Client: A lone arginine stands out from the leucines and alanines of a helical site on my target, the terminase small subunit from Nickievirus. How does my 67-residue minibinder meet that surface?

The target is: MSAKKSLVEYCGRKGINPDGQFIQEDGYLFTDGYLIGERAANRRASKFMRLSKEATRQQNERIKELEIDLQFKVSEAHVATMGRLMGLQEAVQALLDDELAGVQCHPCDQHNNDVKARNLPPLLRQLYEVFHGQK

The starting design is: MSSKKRRIIKILLDELRELIEEVKRNGGREAFRQNKKIIELVIQLLEETGNPPLVEEFQRELREFFS

Backbone model:
Amino acid sequence: MSAKKSLVEYCGRKGINPDGQFIQEDGYLFTDGYLIGERAANRRASKFMRLSKEATRQQNERIKELEIDLQFKVSEAHVATMGRLMGLQEAVQALLDDELAGVQCHPCDQHNNDVKARNLPPLLRQLYEVFHGQK
Amino acid sequence: MSSKKRRIIKILLDELRELIEEVKRNGGREAFRQNKKIIELVIQLLEETGNPPLVEEFQRELREFFS
């Protein structure tokens, strides 16, 4: 009962009669002080909850920003590796084109690389098949 | 082997080395894995064209990537 004790101590310090009209009104203020104290504690709890929700929202926004940044960095690495892979694939295609140009075949098949590829050495034939669809 | 074919094989070697270094430096291993068969065939081709020390190095790196 610290609020009631404080009121009595305040009255003693100020030389006020605790039973007079002041105490009747301050008795209402003292009772209202308990209710005000409870309401203040409730307001502090509500403020804490609002601040906690805001902090959580801010943390979630920071997490979302980091996730977007991470996805971008992963995409940049993927693009760089794809670029090197495309360079490798272009070199493989150049080799296959050179080998296919040398393949002897029936005149009606001269423009059909799928048919000409059957006459490539086994390793180059497999490579051609991977490039043009797995059989 | 013609000089054109030899030059293309050297380009393949250089591109494969750069690809492996790019994956080591920056990641992007999923694109590398999606093309595993092509990469394996290129390594076999390089082995057949007389580049065994580099092929052994590449195969060691690939085991690390795919393990």
């Amino acid at each position: 009962m610290s609020a009631k004790k404080s009121l009595v101590e305040y009255c003693g310090r100020k030389g006020i009669n605790p039973d007079g009209q002041f105490i009747q009104e301050d008795g209402y203020l003292f009772t209202d002080g308990y209710l005000i104290g409870e309401r203040a504690a409730n307001r502090r709890a509500s403020k804490f909850m609002r601040l906690s929700k805001e902090a959580t929202r801010q943390q979630n926004e920071r997490i979302k920003e980091l996730e977007i940044d991470l996805q971008f960095k992963v995409s940049e690495a993927h693009v760089a590796t794809m670029g090197r892979l495309m360079g490798l694939q272009e070199a493989v295609q150049a080799l296959l084109d050179d080998e296919l140009a040398g393949v002897q075949c029936h005149p009606c098949d001269q423009h059909n690389n799928d048919v000409k590829a059957r006459n490539l050495p086994p390793l180059l034939r497999q490579l051609y098949e991977v490039f043009h669809g797995q059989k | 082997m013609s000089s054109k074919k030899r030059r293309i094989i050297k380009i393949l070697l250089d591109e494969l080395r750069e690809l492996i270094e790019e994956v080591k430096r920056n990641g992007g291993r999923e694109a590398f894995r999606q093309n595993k068969k092509i990469i394996e065939l290129v390594i076999q081709l390089l082995e057949e064209t007389g580049n065994p020390p580099l092929v052994e190095e590449f195969q060691r790196e690939l085991r690390e990537f795919f393990s």

Consultant: All the structures and outcomes here come from computation, with no measurement behind them. That arginine is the target's Arg84. The binder's first helix runs past it, from the target's acidic Asp98 and Glu99 down to Ala77. A loop turns beside target Thr81, and the second helix returns over a largely nonpolar stretch including target Leu123, Leu124, Val130 and Phe131.

Client: The first round is Gly27→Asp, in that loop. The glycine's backbone hydrogen-bonds to target Thr81. What happens?

Consultant: The modelled interface deteriorates. Asp27 keeps no consistent contact with the target, and the hydrogen bond is gone. Glycine allows backbone angles that other residues resist, so the turn may depend on it. Gly27 stays.

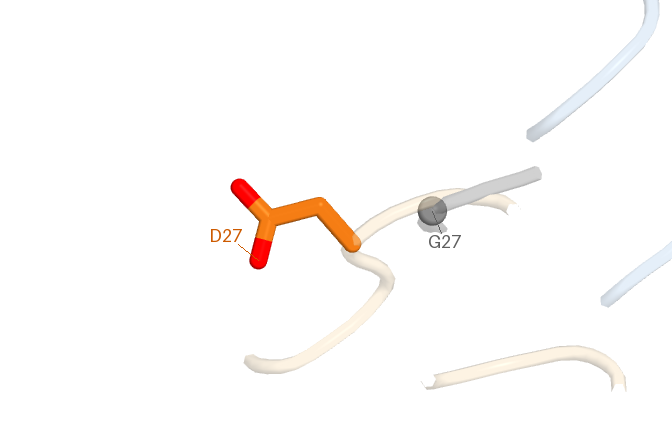
Gly27→Asp, with the old residue in gray and the new in orange; target residues, blue in close-ups, are too distant to appear here. Dashes in these pictures mark polar contacts in a single prediction; the text follows the consensus of the predictions, so the two can differ.

Client: What about Leu19→Met? This first-helix leucine rests against target Arg84 and Leu85.

Consultant: It underperforms in silico, so leucine remains. Methionine touches the same two residues, and binder Glu15 even gains a salt bridge to Arg84, so the contacts don't explain the result.

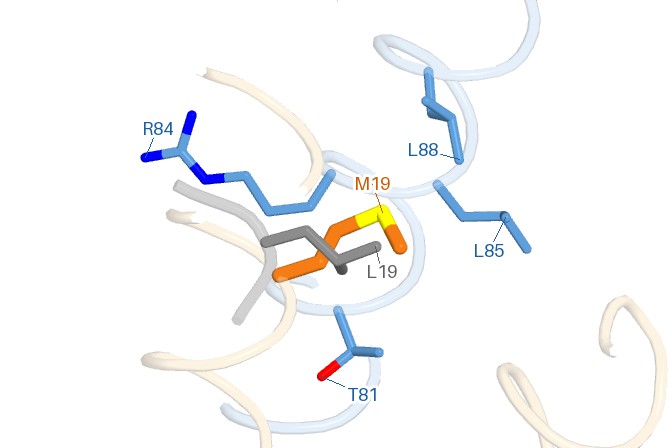
Leu19→Met, with target Thr81, Arg84, Leu85 and Leu88.

Client: Binder Lys4 lies against target Asp98 and forms a salt bridge with it. How does Lys4→Arg fare?

Consultant: It is predicted to be tolerated, with no real gain, and isn't adopted. Arginine keeps the salt bridge with less packing, while binder Leu45 picks up target Leu95. Either positive side chain seems to serve.

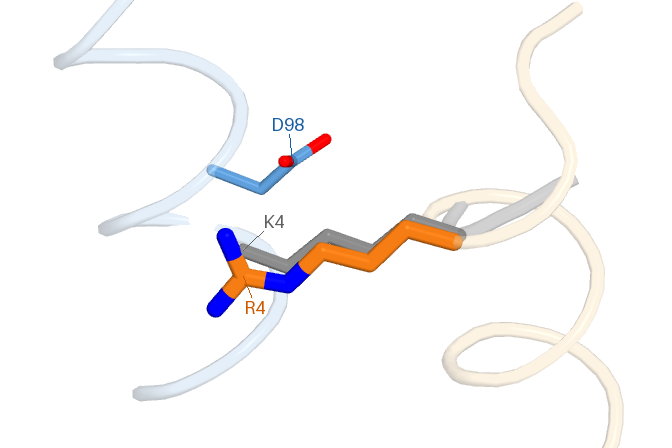
Lys4→Arg beside target Asp98.

Client: And Leu16→Lys, in the first helix, where the leucine only grazes target Leu88?

Consultant: That is expected to hurt badly, and it is dropped. The binder can't be placed reliably on the target, so there are no new contacts to interpret. Leu16 may support the binder's own core, where a charge would be costly to bury.

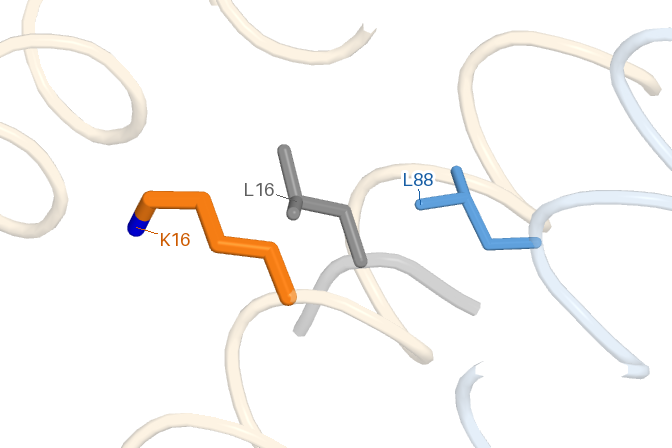
Leu16→Lys near target Leu88.

Client: Asn26 ends the first helix and touches target Ala77. What does Asn26→Leu do?

Consultant: It is predicted to weaken binding greatly, so asparagine stays. Again, no trustworthy arrangement of the complex emerges. Asparagine often helps a helix end and turn, and leucine may be unable to play that part.

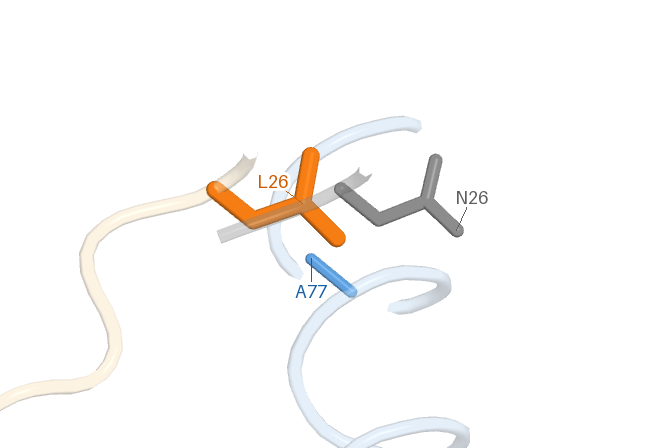
Asn26→Leu next to target Ala77.

Client: In the second helix, Asn35 contacts target Leu85 and hydrogen-bonds to Gln89. What comes of Asn35→Phe?

Consultant: The modelled interface deteriorates sharply, and the substitution is discarded. Phenylalanine still meets Leu85 but loses the hydrogen bond. The missing polar partner, the ring's bulk or both could be responsible.

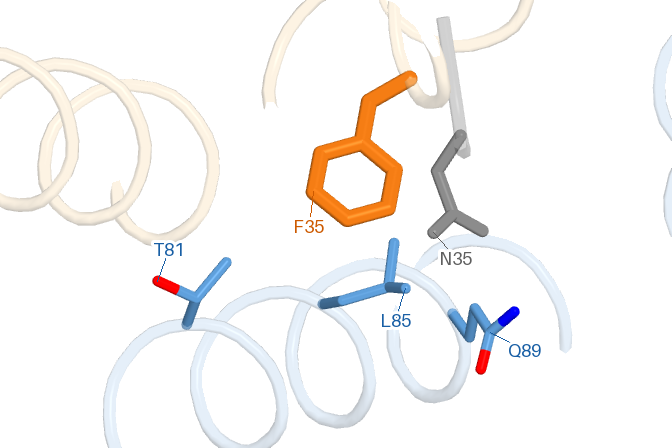
Asn35→Phe among target Thr81, Leu85 and Gln89.

Client: Back at the asparagine beside target Ala77, how does Asn26→Ala compare with the best design so far?

Consultant: It underperforms in silico, though less severely than leucine. Alanine preserves the Ala77 contact, which suggests that asparagine offers something more, perhaps shaping the entry to the loop. The starting design still stands.

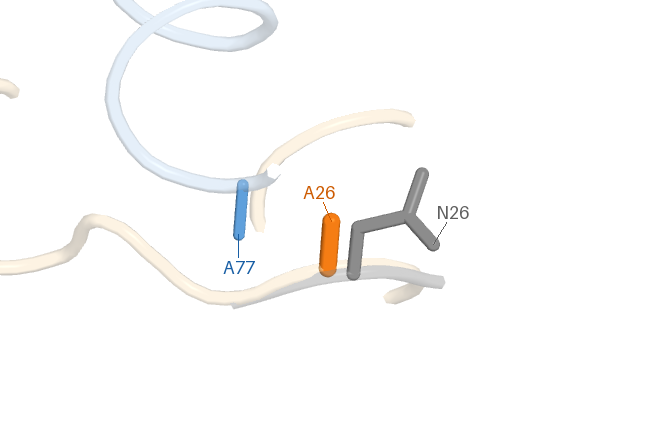
Asn26→Ala with target Ala77.

Client: Glu22, on the first helix, sits against target Ala80 and Arg84. What is the outcome of Glu22→Phe?

Consultant: The modelled interface improves, making this the best design so far. The ring contacts the same two residues, and its flat face probably suits the alanine's methyl group and the arginine's long side chain. Binder Ala31 also gains target His78 and Thr81, while Glu15 and Glu18 lose some packing, so the binder may settle a little differently. Phe22 is carried forward.

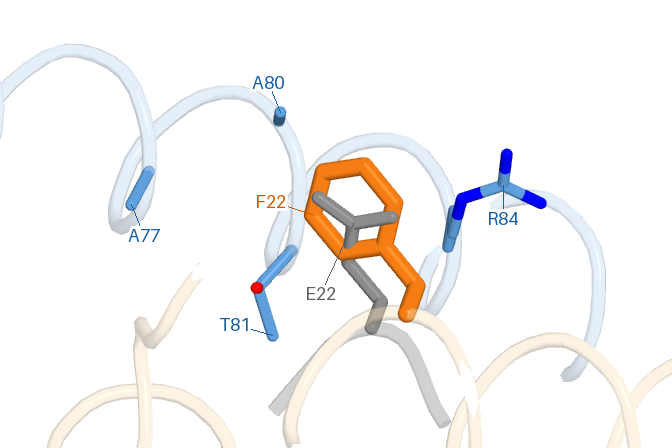
Glu22→Phe, with target Ala77, Ala80, Thr81 and Arg84.

Client: With Phe22 in place, binder Asn26 only brushes target Ala77. What about Asn26→Gly?

Consultant: It is predicted to be damaging and isn't kept. Glycine makes no lasting target contact, although binder Glu15 regains target Leu88. Leucine, alanine and glycine all lack asparagine's polar amide, so I suspect that group helps organize the end of the helix.

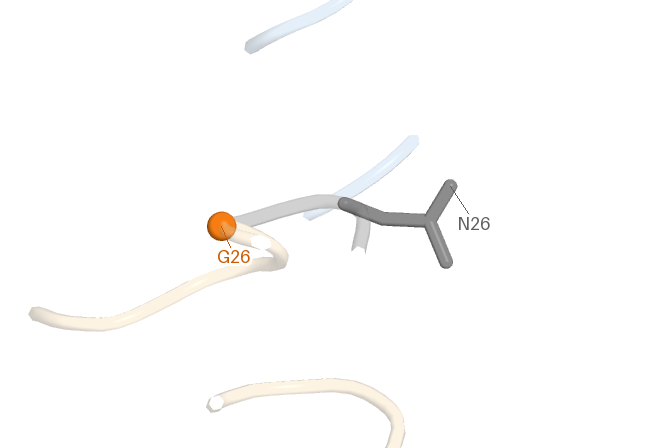
Asn26→Gly, with the old binder laid onto the new pose and no target residue near enough to draw.

Client: Gly28, in the loop, lightly touches target Ala77, His78 and Thr81. How does Gly28→Asn turn out?

Consultant: It is expected to hurt, so glycine stays. Asn28 hydrogen-bonds to His78, and the first helix gains some packing. However, binder Gly27 loses its backbone bond to Thr81, and Ala31 leaves His78 and Thr81. The new bond apparently comes at the price of the loop's fit.

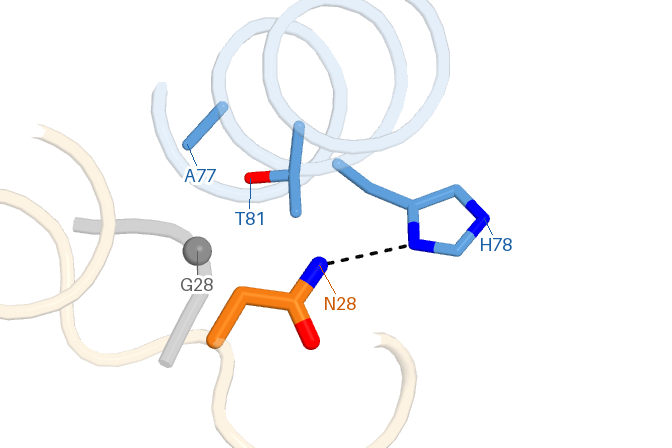
Gly28→Asn alongside target Ala77, His78 and Thr81.

Client: Leu45, on the second helix, now leans on target Leu124. What does Leu45→Phe bring?

Consultant: It is predicted to strengthen binding. Phe45 keeps Leu124 and also reaches target Leu95, so the larger ring plausibly fills a nonpolar space between them. Binder Ile8 regains target Asp98, and Glu15 regains Gly87 and Leu88, while Ala31 loses target Met82. The best design so far now carries Glu22→Phe/Leu45→Phe.

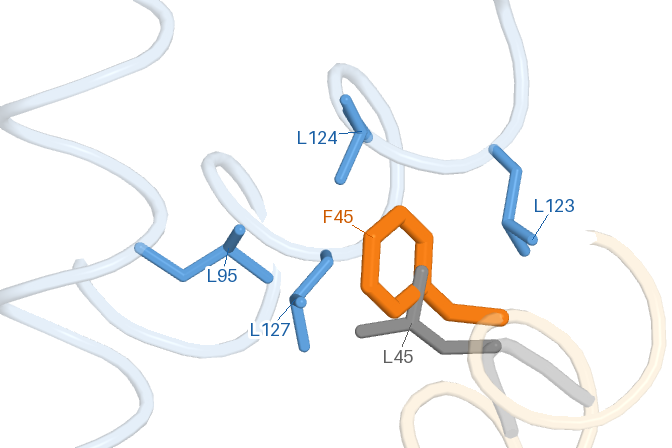
Leu45→Phe amid target Leu95, Leu123, Leu124 and Leu127.

Client: In that design, binder Leu16 still makes only glancing contact with target Leu88. What about Leu16→Ala?

Consultant: It underperforms in silico by a wide margin, and leucine is retained. Alanine grazes Leu88 too, binder Ile39 now meets that residue, and binder Leu41 loses target Leu123. With both lysine and alanine faring so poorly, the likely need is nonpolar bulk that holds the binder's helices in position.

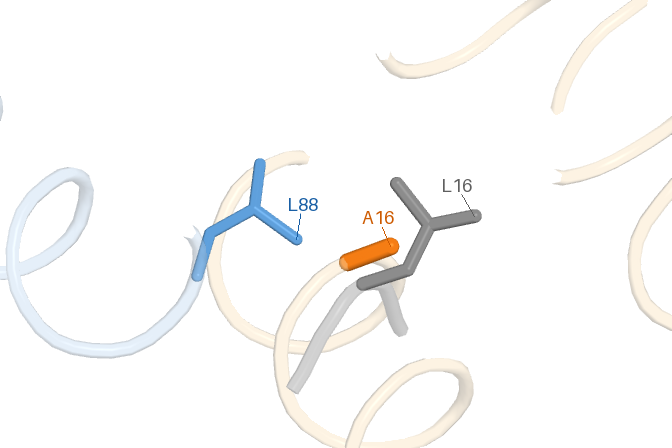
Leu16→Ala near target Leu88.

Client: Ile8, early in the first helix, lies across target Ala94, Leu95 and Asp98. How does Ile8→Arg do?

Consultant: The modelled interface is about as good as before, so Ile8 stays. Arginine still covers Ala94 and Leu95 and forms a salt bridge with Asp98. Binder Lys5 and Leu12 gain packing while Glu15 and Leu41 lose some, and these changes may cancel out.

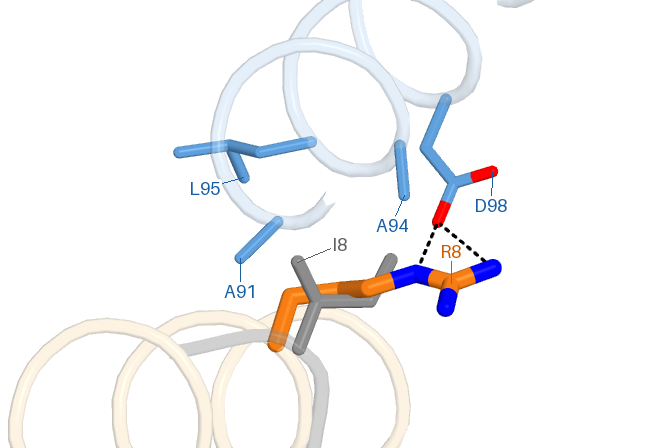
Ile8→Arg, with target Ala91, Ala94, Leu95 and Asp98.

Client: Ala31, near the start of the second helix, touches target His78 and Thr81. What happens with Ala31→Val?

Consultant: It is expected neither to help nor to hurt, and alanine remains. Valine holds both contacts and adds target Met82. There seems to be room for a slightly larger side chain, but little reward for filling it.

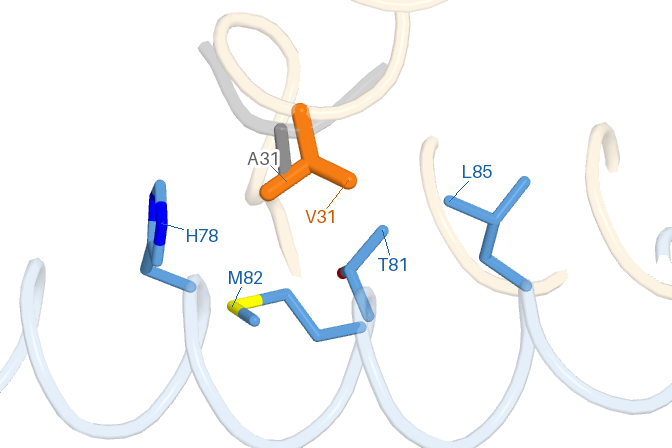
Ala31→Val facing target His78, Thr81, Met82 and Leu85.

Client: Binder Glu18 has a salt bridge to target Arg84. What is the effect of Glu18→Gln?

Consultant: The two perform about equally in silico, so Glu18 is kept. Glutamine hydrogen-bonds to Arg84 instead, suggesting that a neutral polar partner is enough here.

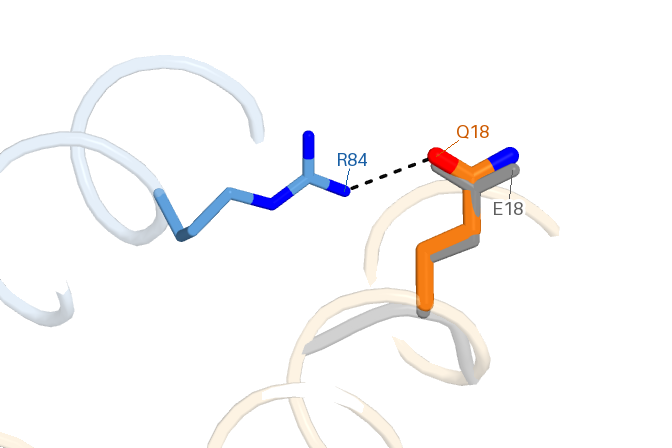
Glu18→Gln beside target Arg84.

Client: Binder Lys5 pairs its charge with target Glu99. How does Lys5→His fare?

Consultant: It is predicted to be tolerated, without an advantage, and isn't taken up. Histidine rests on Glu99 and hydrogen-bonds to target Asp98, which may make up for the lost salt bridge.

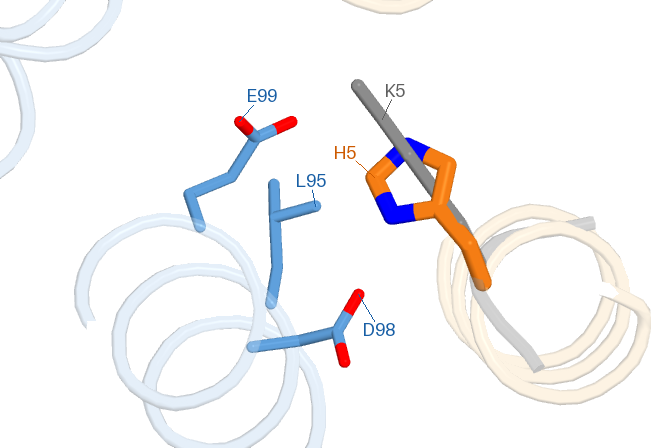
Lys5→His, with target Leu95, Asp98 and Glu99.

Client: Which design comes out best overall?

Consultant: The one with Glu22→Phe/Leu45→Phe. It far outperforms the starting design in silico, and its interface is predicted with confidence.

Its sequence is: MSSKKRRIIKILLDELRELIEFVKRNGGREAFRQNKKIIELVIQFLEETGNPPLVEEFQRELREFFS

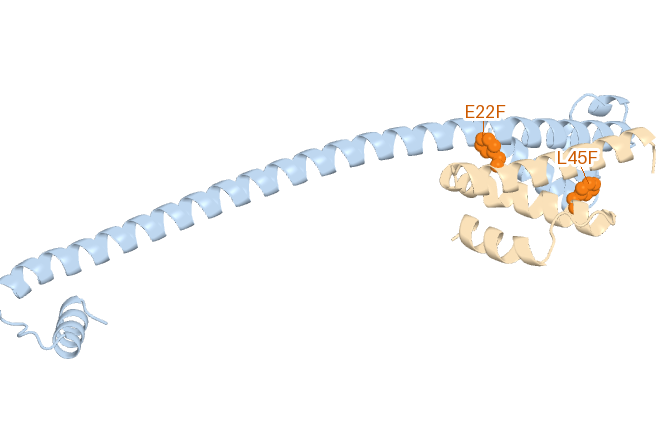
The whole final complex, with the target in pale blue, the binder in pale orange and the Glu22→Phe/Leu45→Phe side chains as orange spheres.

Client: So what does this target want from a binder?

Consultant: The predictions favor a broad nonpolar face with an aromatic ring toward each end: binder Phe22 over target Ala80, Thr81 and Arg84, and Phe45 between target Leu95 and Leu124. Between them, binder Leu19 does better than methionine against Arg84 and Leu85. Binder Leu12, Ile38 and Leu41 supply further packing, though no round tests them.

Around that face, the predictions allow some choice of partners for the target's charges. Lysine or arginine suits binder position 4 and lysine or histidine position 5, near Asp98 and Glu99, while glutamate or glutamine suits position 18, opposite Arg84. Position 8 accepts isoleucine or arginine, and position 31 alanine or valine.

They also favor leaving the binder's Asn26, Gly27 and Gly28 intact, along with the backbone bond to target Thr81, and they argue against a bulky ring at Asn35 or a small or charged replacement for Leu16. In these models, a residue that scarcely meets the target can matter greatly, and an added hydrogen bond or salt bridge need not improve the design.